The target was the antitoxin Xre/MbcA/ParS-like toxin-binding domain-containing protein from Sphingomonadales.

Target sequence: MSIHYFRSFHDPEELVSHPQLEPEVKRAILASWASDAFTVRSQPTLRKPPELSQPVPVQNVLDALKKLDPICRQ

Starting nanobody, numbered sequentially along the chain: AVQLQASGGGFVQPGGSLRLSCAASGFVGYLNAMGWFRQAPGKEREFVSAIRLKEGDTYYADSVKGRFTISRDNSKNTVYLQMNSLRAEDTATYYCAASIFFFARREEDYHYWGQGTQVTVSS

Computed backbone of the complex, before any changes:
């Protein structure tokens, strides 16, 4: 790790619950994380974008997007 | 929210130099990249340079490589663009931008934008 290391996210829920990120920014990040570009080759249900410290199920990313969607929050 | 304040623009003769600064404030702890784009009147905004704030890796558009140098001071949440050997085609409004993404090269990968600072290169 570098001496001037900026923070990564541990999981999508840390992003969703973040008090200072704008909802539009959160949605853009989650949409990127769900992308096939970050699919774990041997486990295609997982995503490992560089901003996450560990692989996560793509369903966790999609569930986080739903939490930010005003229609789905009801 | 993140605010970006760009400064250092001005008028310069061809072959001259300018140094741009971009200070980030507010919620800066999750920023992973900062960089510069530029837009001349009537043209699309184009990538100029970026730096990964954690690793220090730097990236340049081919048109500026060897003439421009991006650097950072993480203690001040500030990036700098040293522009040497300026040419008339470098005339543009220069925008500072910041990203939560580790890899941010396209305009749409940047989440926060500054107001811009004018650079004019003319005889």
């Amino acid at each position: 790790m570098s001496i001037h290391y900026f923070r990564s996210f541990h999981d999508p829920e840390e992003l969703v619950s973040h008090p200072q990120l704008e909802p539009e920014v959160k949605r853009a990040i989650l949409a990127s994380w769900a992308s096939d570009a970050f699919t774990v080759r041997s486990q295609p249900t997982l995503r490992k974008p560089p901003e996450l410290s560990q692989p996560v199920p793509v369903q966790n990313v999609l569930d986080a997007l739903k939490k930010l969607d005003p229609i789905c929050r009801q | 929210a993140v605010q970006l304040q760009a400064s250092g623009g001005g008028f310069v003769q061809p072959g001259g130099s300018l140094r741009l600064s971009c200070a980030a404030s507010g919620f800066v702890g999750y920023l992973n990249a900062m960089g510069w784009f530029r837009q001349a009147p009537g043209k699309e905004r184009e990538f100029v340079s970026a730096i990964r704030l954690k690793e220090g890796d730097t990236y340049y558009a081919d048109s500026v490589k060897g003439r421009f140098t991006i650097s950072r001071d993480n203690s001040k949440n500030t990036v700098y663009l040293q522009m040497n050997s300026l040419r008339a085609e470098d005339t543009a409004t220069y925008y500072c931008a910041a990203s939560i993404f580790f890899f941010a090269r396209r305009e749409e990968d940047y989440h926060y934008w500054g107001q811009g600072t004018q650079v004019t290169v003319s005889s």

All structures and outcomes here were computed predictions about the interface, not measurements.

## Trial 1: Position 103

In a word, the predicted effect of swapping binder phenylalanine 103 to isoleucine was neutral. The CDR3 ring had rested on target Pro50, whereas isoleucine found no lasting partner. Binder Lys54 picked up target His4, perhaps offsetting the loss. The starting design remained the reference, the best so far.

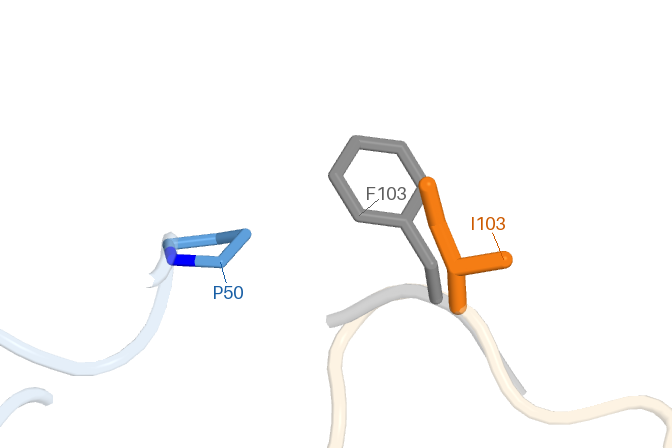
Phenylalanine 103 to isoleucine beside target Pro50, with the old side chain gray, the new one orange and the target blue. Only one of the repeated predictions is pictured each time, with dashes for its possible hydrogen bonds; a bond that most other predictions lack is treated as absent in the text.

## Trial 2: Positions 54, 111 and 112

With lysine 54 swapped to tyrosine, histidine 111 to glutamine and tyrosine 112 to aspartate, the complex was predicted to form less readily. Lys54 in CDR2 had touched target Phe6, both CDR3 residues had met target Val25, and Tyr112 had hydrogen-bonded to target Glu22. The variant could not be placed reliably; repulsion between aspartate and Glu22 was one possible cause.

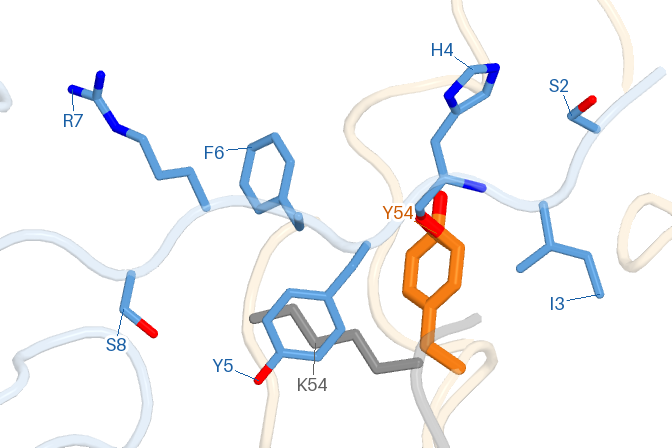
Lysine 54 to tyrosine near target His4, Tyr5 and Phe6.

## Trial 3: Position 53

Relative to the reference, leucine 53 to glutamate seemed to leave predicted complex formation unaffected. This CDR2 position lost its contact with target Phe6, suggesting that the contact contributed little. The swap was not kept.

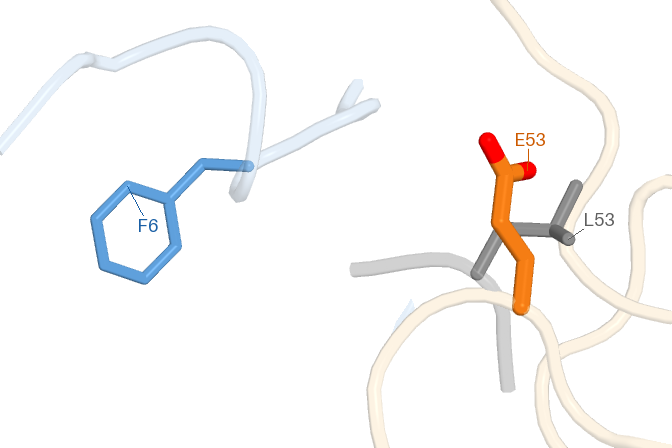
Leucine 53 to glutamate beside target Phe6.

## Trial 4: Positions 29, 32 and 111

For glycine 29 to tryptophan, asparagine 32 to threonine and histidine 111 to tryptophan, the computed verdict was worse. In CDR1, Gly29 had grazed target Phe6 and Arg7, and Asn32 had grazed Phe6; binder His111 had met target Val25. Two bulky rings may have crowded the interface, but no dependable pose emerged to show it.

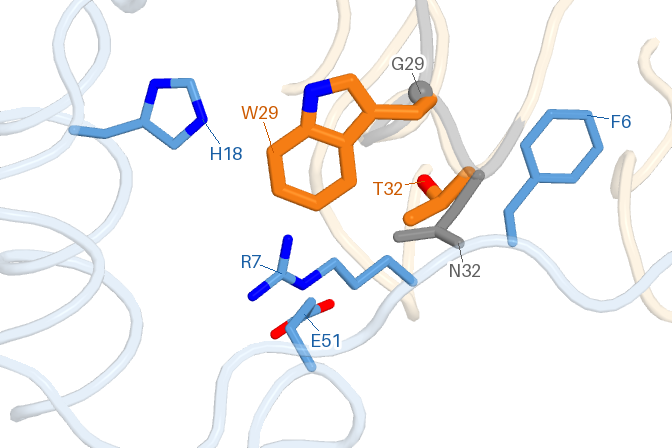
Glycine 29 to tryptophan and asparagine 32 to threonine, overlaid on the earlier pose near target Phe6 and Arg7.

## Trial 5: Positions 30, 54 and 102

After swapping tyrosine 30 to phenylalanine, lysine 54 to arginine and phenylalanine 102 to glycine, the complex was expected to form less readily. Binder Tyr30 had lain against target Arg7, Phe9 and His18, Lys54 against Phe6, and Phe102 against Pro50 and Glu51. Glycine removed a ring and probably loosened CDR3, though the uncertain model singled out no swap.

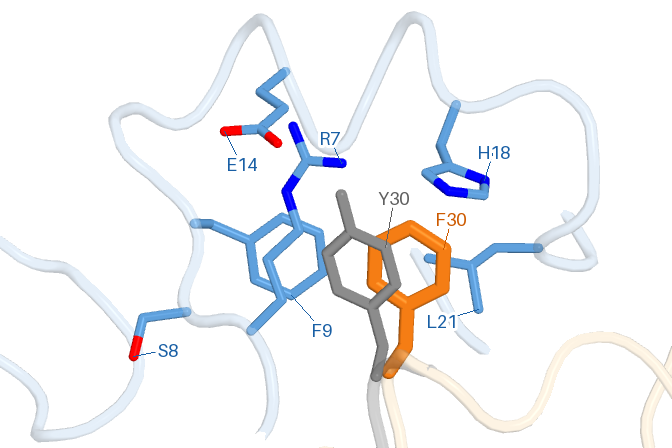
Tyrosine 30 to phenylalanine, overlaid on the earlier pose near target Arg7, Phe9 and His18.

## Trial 6: Position 32

Against the reference, asparagine 32 to aspartate was predicted to disfavor complex formation. Asparagine had only brushed target Phe6, too little to explain the result, and the variant's placement was uncertain. Since the shapes are similar, the added charge or lost hydrogen-bond donor may have mattered.

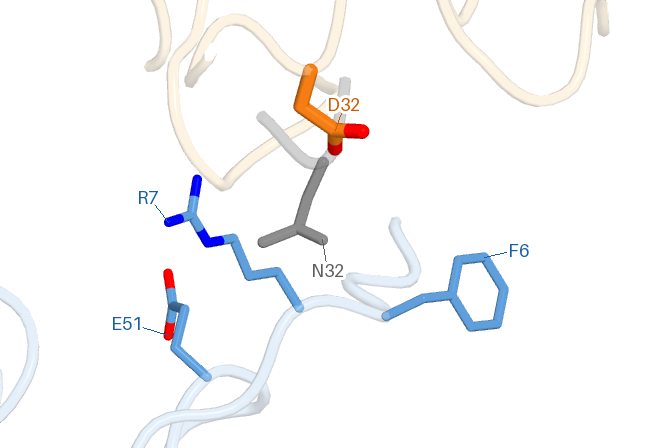
Asparagine 32 to aspartate near target Phe6, Arg7 and Glu51.

## Trial 7: Position 102

Summed up in a word, the prediction for phenylalanine 102 to tyrosine was better. Tyrosine kept the contact with target Pro50 and the backbone hydrogen bond to target Glu51. Its hydroxyl may have suited these partly polar surroundings, but no new contact explained the gain. This variant became the reference.

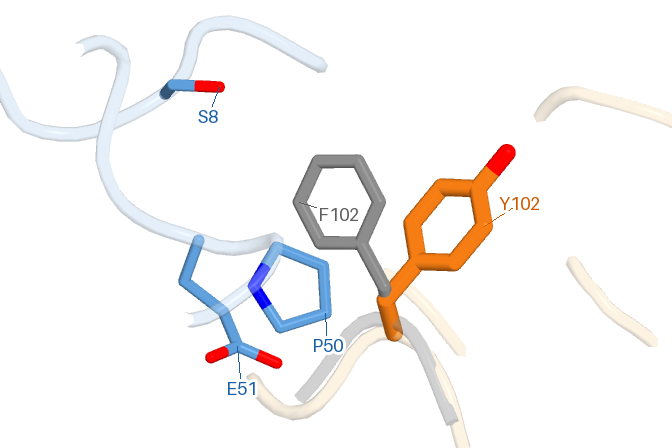
Phenylalanine 102 to tyrosine beside target Pro50 and Glu51.

## Trial 8: Position 30

With tyrosine 30 swapped to aspartate, the complex was predicted to form far less readily. In the reference, this CDR1 tyrosine lay against target Arg7 and Phe9 and hydrogen-bonded to target Glu14. Aspartate gave no trustworthy pose, plausibly because it offered neither the ring nor the hydroxyl.

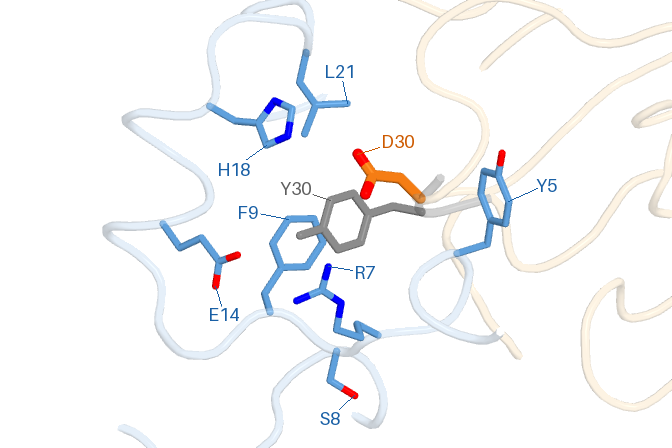
Tyrosine 30 to aspartate, overlaid on the earlier pose near target Arg7, Phe9 and Glu14.

## Trial 9: Position 28

Relative to the reference, valine 28 to leucine seemed to favor the modelled complex. Valine in CDR1 had only skimmed target Tyr5, while leucine settled against target Ile3. Its extra reach probably allowed that hydrophobic contact. Leu28 was carried forward with Tyr102.

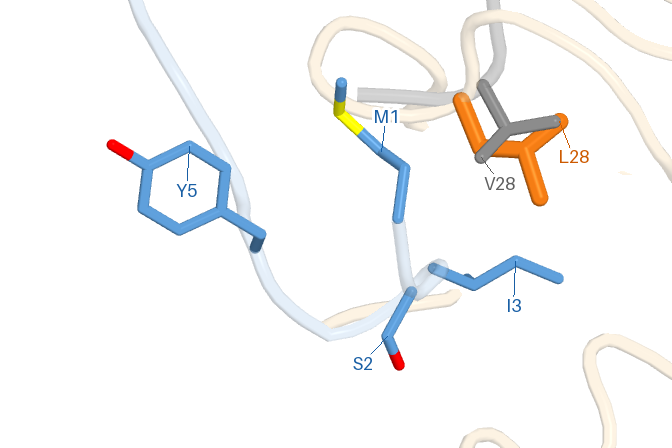
Valine 28 to leucine near target Ile3 and Tyr5.

## Trial 10: Position 54

In brief, lysine 54 to arginine was computed to be far worse. Lysine had leaned on target Phe6, and the variant could not be docked with confidence. Charge was conserved, so the broader guanidinium group may have been at fault, though the contacts did not show how.

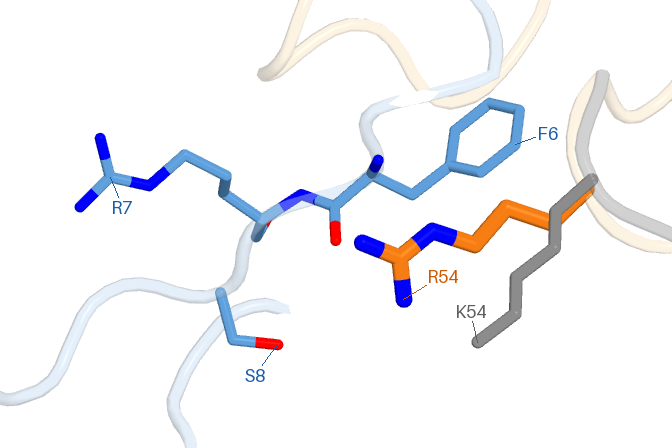
Lysine 54 to arginine, overlaid on the earlier pose near target Phe6, Arg7 and Ser8.

## Trial 11: Positions 32, 53 and 103

After swapping asparagine 32 to glutamate, leucine 53 to aspartate and phenylalanine 103 to tyrosine, the complex was expected to form much less readily. Binder Asn32 had brushed target Phe6, Leu53 had met Ile3 and Phe6, and Phe103 had met Pro50. No reliable arrangement emerged. Acid at position 32 was a suspect, given the earlier aspartate result.

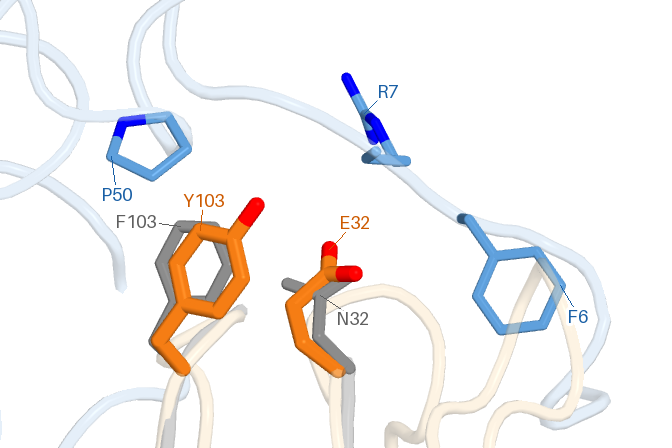
Phenylalanine 103 to tyrosine and asparagine 32 to glutamate, overlaid on the earlier pose near target Pro50 and Phe6.

## Trial 12: Positions 28, 30 and 102

Compared with the reference, leucine 28 to isoleucine, tyrosine 30 to phenylalanine and tyrosine 102 to aspartate strongly disfavored the predicted complex. The old residues had engaged target Ile3, Glu14 and Pro50, respectively, among others. The new pose was uncertain, but phenylalanine lacked the hydroxyl for Glu14, and aspartate might have repelled target Glu51.

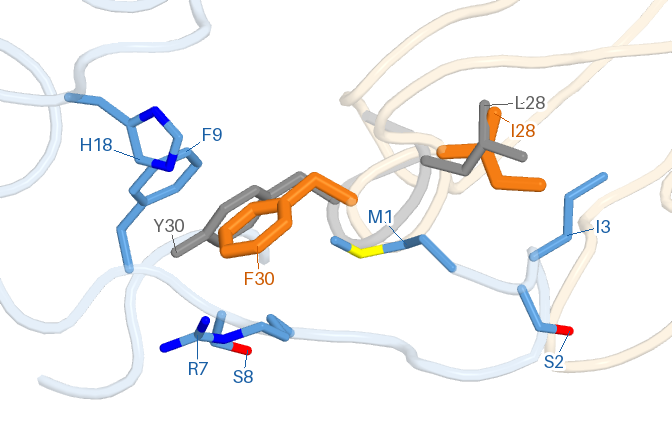
Tyrosine 30 to phenylalanine and leucine 28 to isoleucine, overlaid on the earlier pose near target Ile3, Arg7 and Phe9.

## Trial 13: Position 101

For phenylalanine 101 to tryptophan, the computed verdict was far worse. This CDR3 ring had sat against Ile29 and Ser32 on a target helix. The variant found no convincing placement, possibly because the larger indole did not fit.

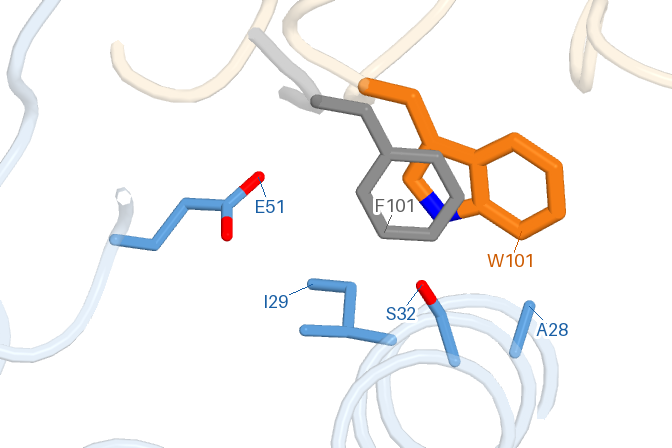
Phenylalanine 101 to tryptophan beside target Ile29 and Ser32.

## Trial 14: Positions 33, 100 and 101

With alanine 33 swapped to valine, isoleucine 100 to leucine and phenylalanine 101 to leucine, the complex was predicted to form more readily. Binder Leu100 reached target Leu21 and Ile29, where the reference's isoleucine met only Ile29. Binder Leu101 retained target Ile29 and Ser32, and binder His111 gained Ile29. Position 33 in CDR1 had no consistent partner before or after. The leucines may have fitted the helix more snugly, but no swap was isolated. All three entered the reference.

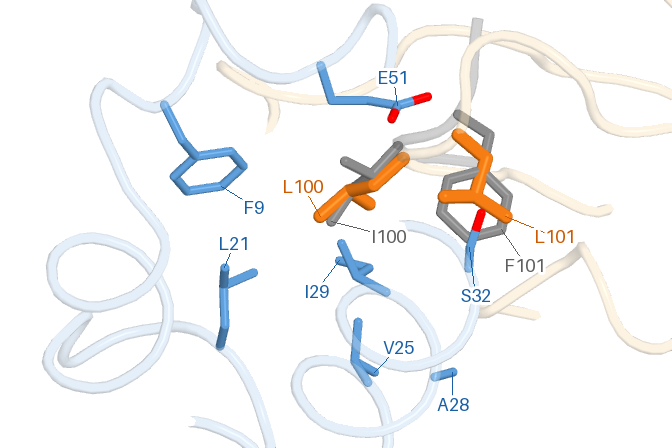
Isoleucine 100 to leucine and phenylalanine 101 to leucine near target Leu21, Ile29 and Ser32.

## Trial 15: Positions 53, 100 and 102

Against the reference, leucine 53 to arginine, leucine 100 to isoleucine and tyrosine 102 to tryptophan were predicted to disfavor complex formation sharply. Arginine kept target Phe6 and added packing and a hydrogen bond with target Tyr5, while the other two positions kept their partners. Binder Phe27 lost target Leu21, but the contacts hardly explained so large a drop.

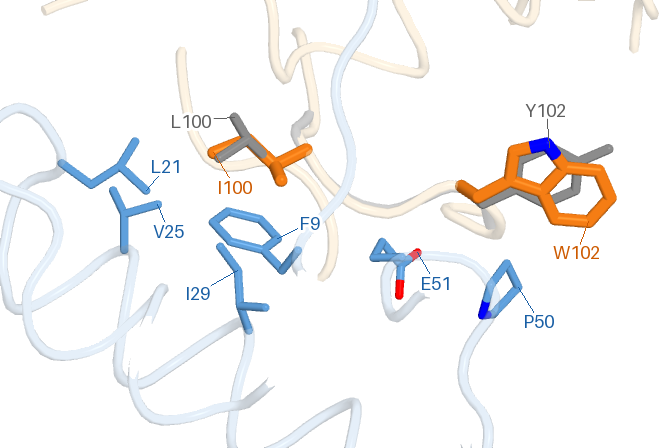
Leucine 100 to isoleucine and tyrosine 102 to tryptophan near target Leu21, Ile29 and Pro50.

## Trial 16: Positions 30, 102 and 111

Put briefly, the prediction for tyrosine 30 to phenylalanine, tyrosine 102 to arginine and histidine 111 to valine was far worse. The swaps removed the hydroxyl suited to target Glu14, the ring on target Pro50 and the imidazole against target Val25 and Ile29. Any of these could have mattered, and the pose was too uncertain to tell.

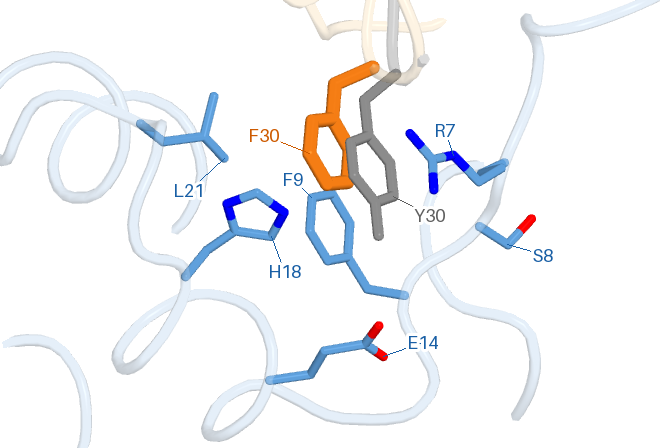
Tyrosine 30 to phenylalanine, overlaid on the earlier pose near target Phe9, Glu14 and His18.

## Trial 17: Positions 29, 54 and 100

After swapping glycine 29 to phenylalanine, lysine 54 to arginine and leucine 100 to tyrosine, the complex was expected to form far less readily. Glycine's backbone hydrogen bonds with target Phe6 and Arg7 gave way to packing against Tyr5 and Arg7. Binder Tyr100 added target Val25 while binder Tyr112 lost it, suggesting competition for space. Arginine still touched target Phe6, but had already fared badly alone.

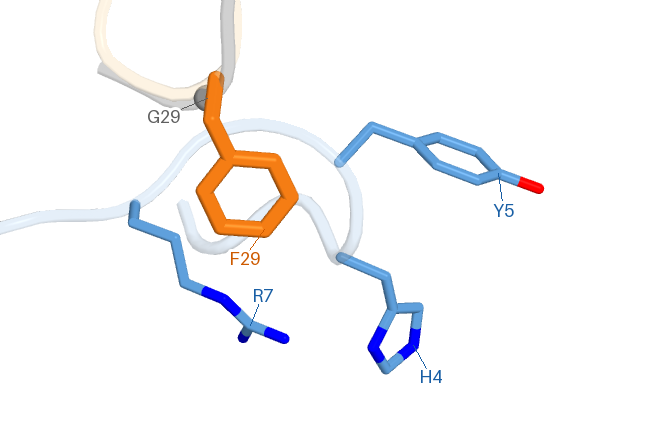
Glycine 29 to phenylalanine near target His4, Tyr5 and Arg7.

## The resulting design

The best design came from trial 14 and carried Leu28, Val33, Leu100, Leu101 and Tyr102. It ranked far above the start, with a moderately confident predicted interface.

Final sequence: AVQLQASGGGFVQPGGSLRLSCAASGFLGYLNVMGWFRQAPGKEREFVSAIRLKEGDTYYADSVKGRFTISRDNSKNTVYLQMNSLRAEDTATYYCAASLLYFARREEDYHYWGQGTQVTVSS

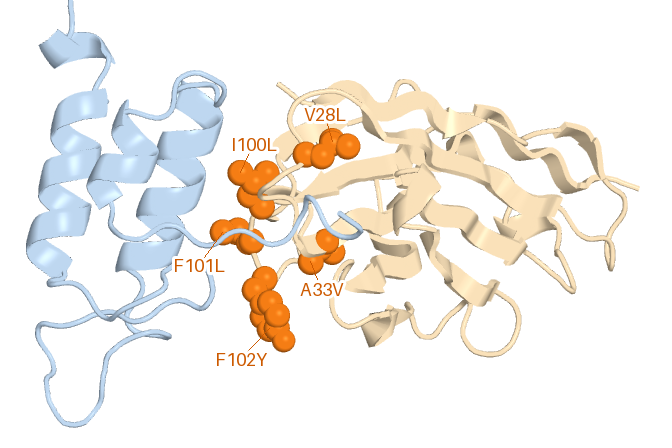
The whole final complex, target pale blue and binder pale orange, with side chains that differ from the start as orange spheres.

In CDR1, the predictions favored leucine at 28, within reach of target Ile3, although that contact did not persist in the final model. They also favored keeping Gly29, whose backbone paired with target Phe6 and Arg7, and Tyr30, which offered a ring to target Arg7, Phe9 and His18 and a hydrogen bond to Glu14. Binder Phe27, never varied, covered target His18, Gln20 and Leu21. In CDR2, lysine was preferred at 54, beside target Phe6.

In CDR3, the predictions favored leucines at 100 and 101 around target Ile29, tested only together with Val33, and tyrosine at 102 against target Pro50 and Glu51. Binder His111 and Tyr112 covered target Val25, with Tyr112 also bonding to target Glu22. Binder positions 53 and 103 each tolerated a swap that cost a contact.

Single swaps argued against aspartate at 30 or 32, arginine at 54 and tryptophan at 101. Bulk at 29, phenylalanine at 30 and nonaromatic residues at 102 also looked unfavorable, but were tried only alongside other swaps.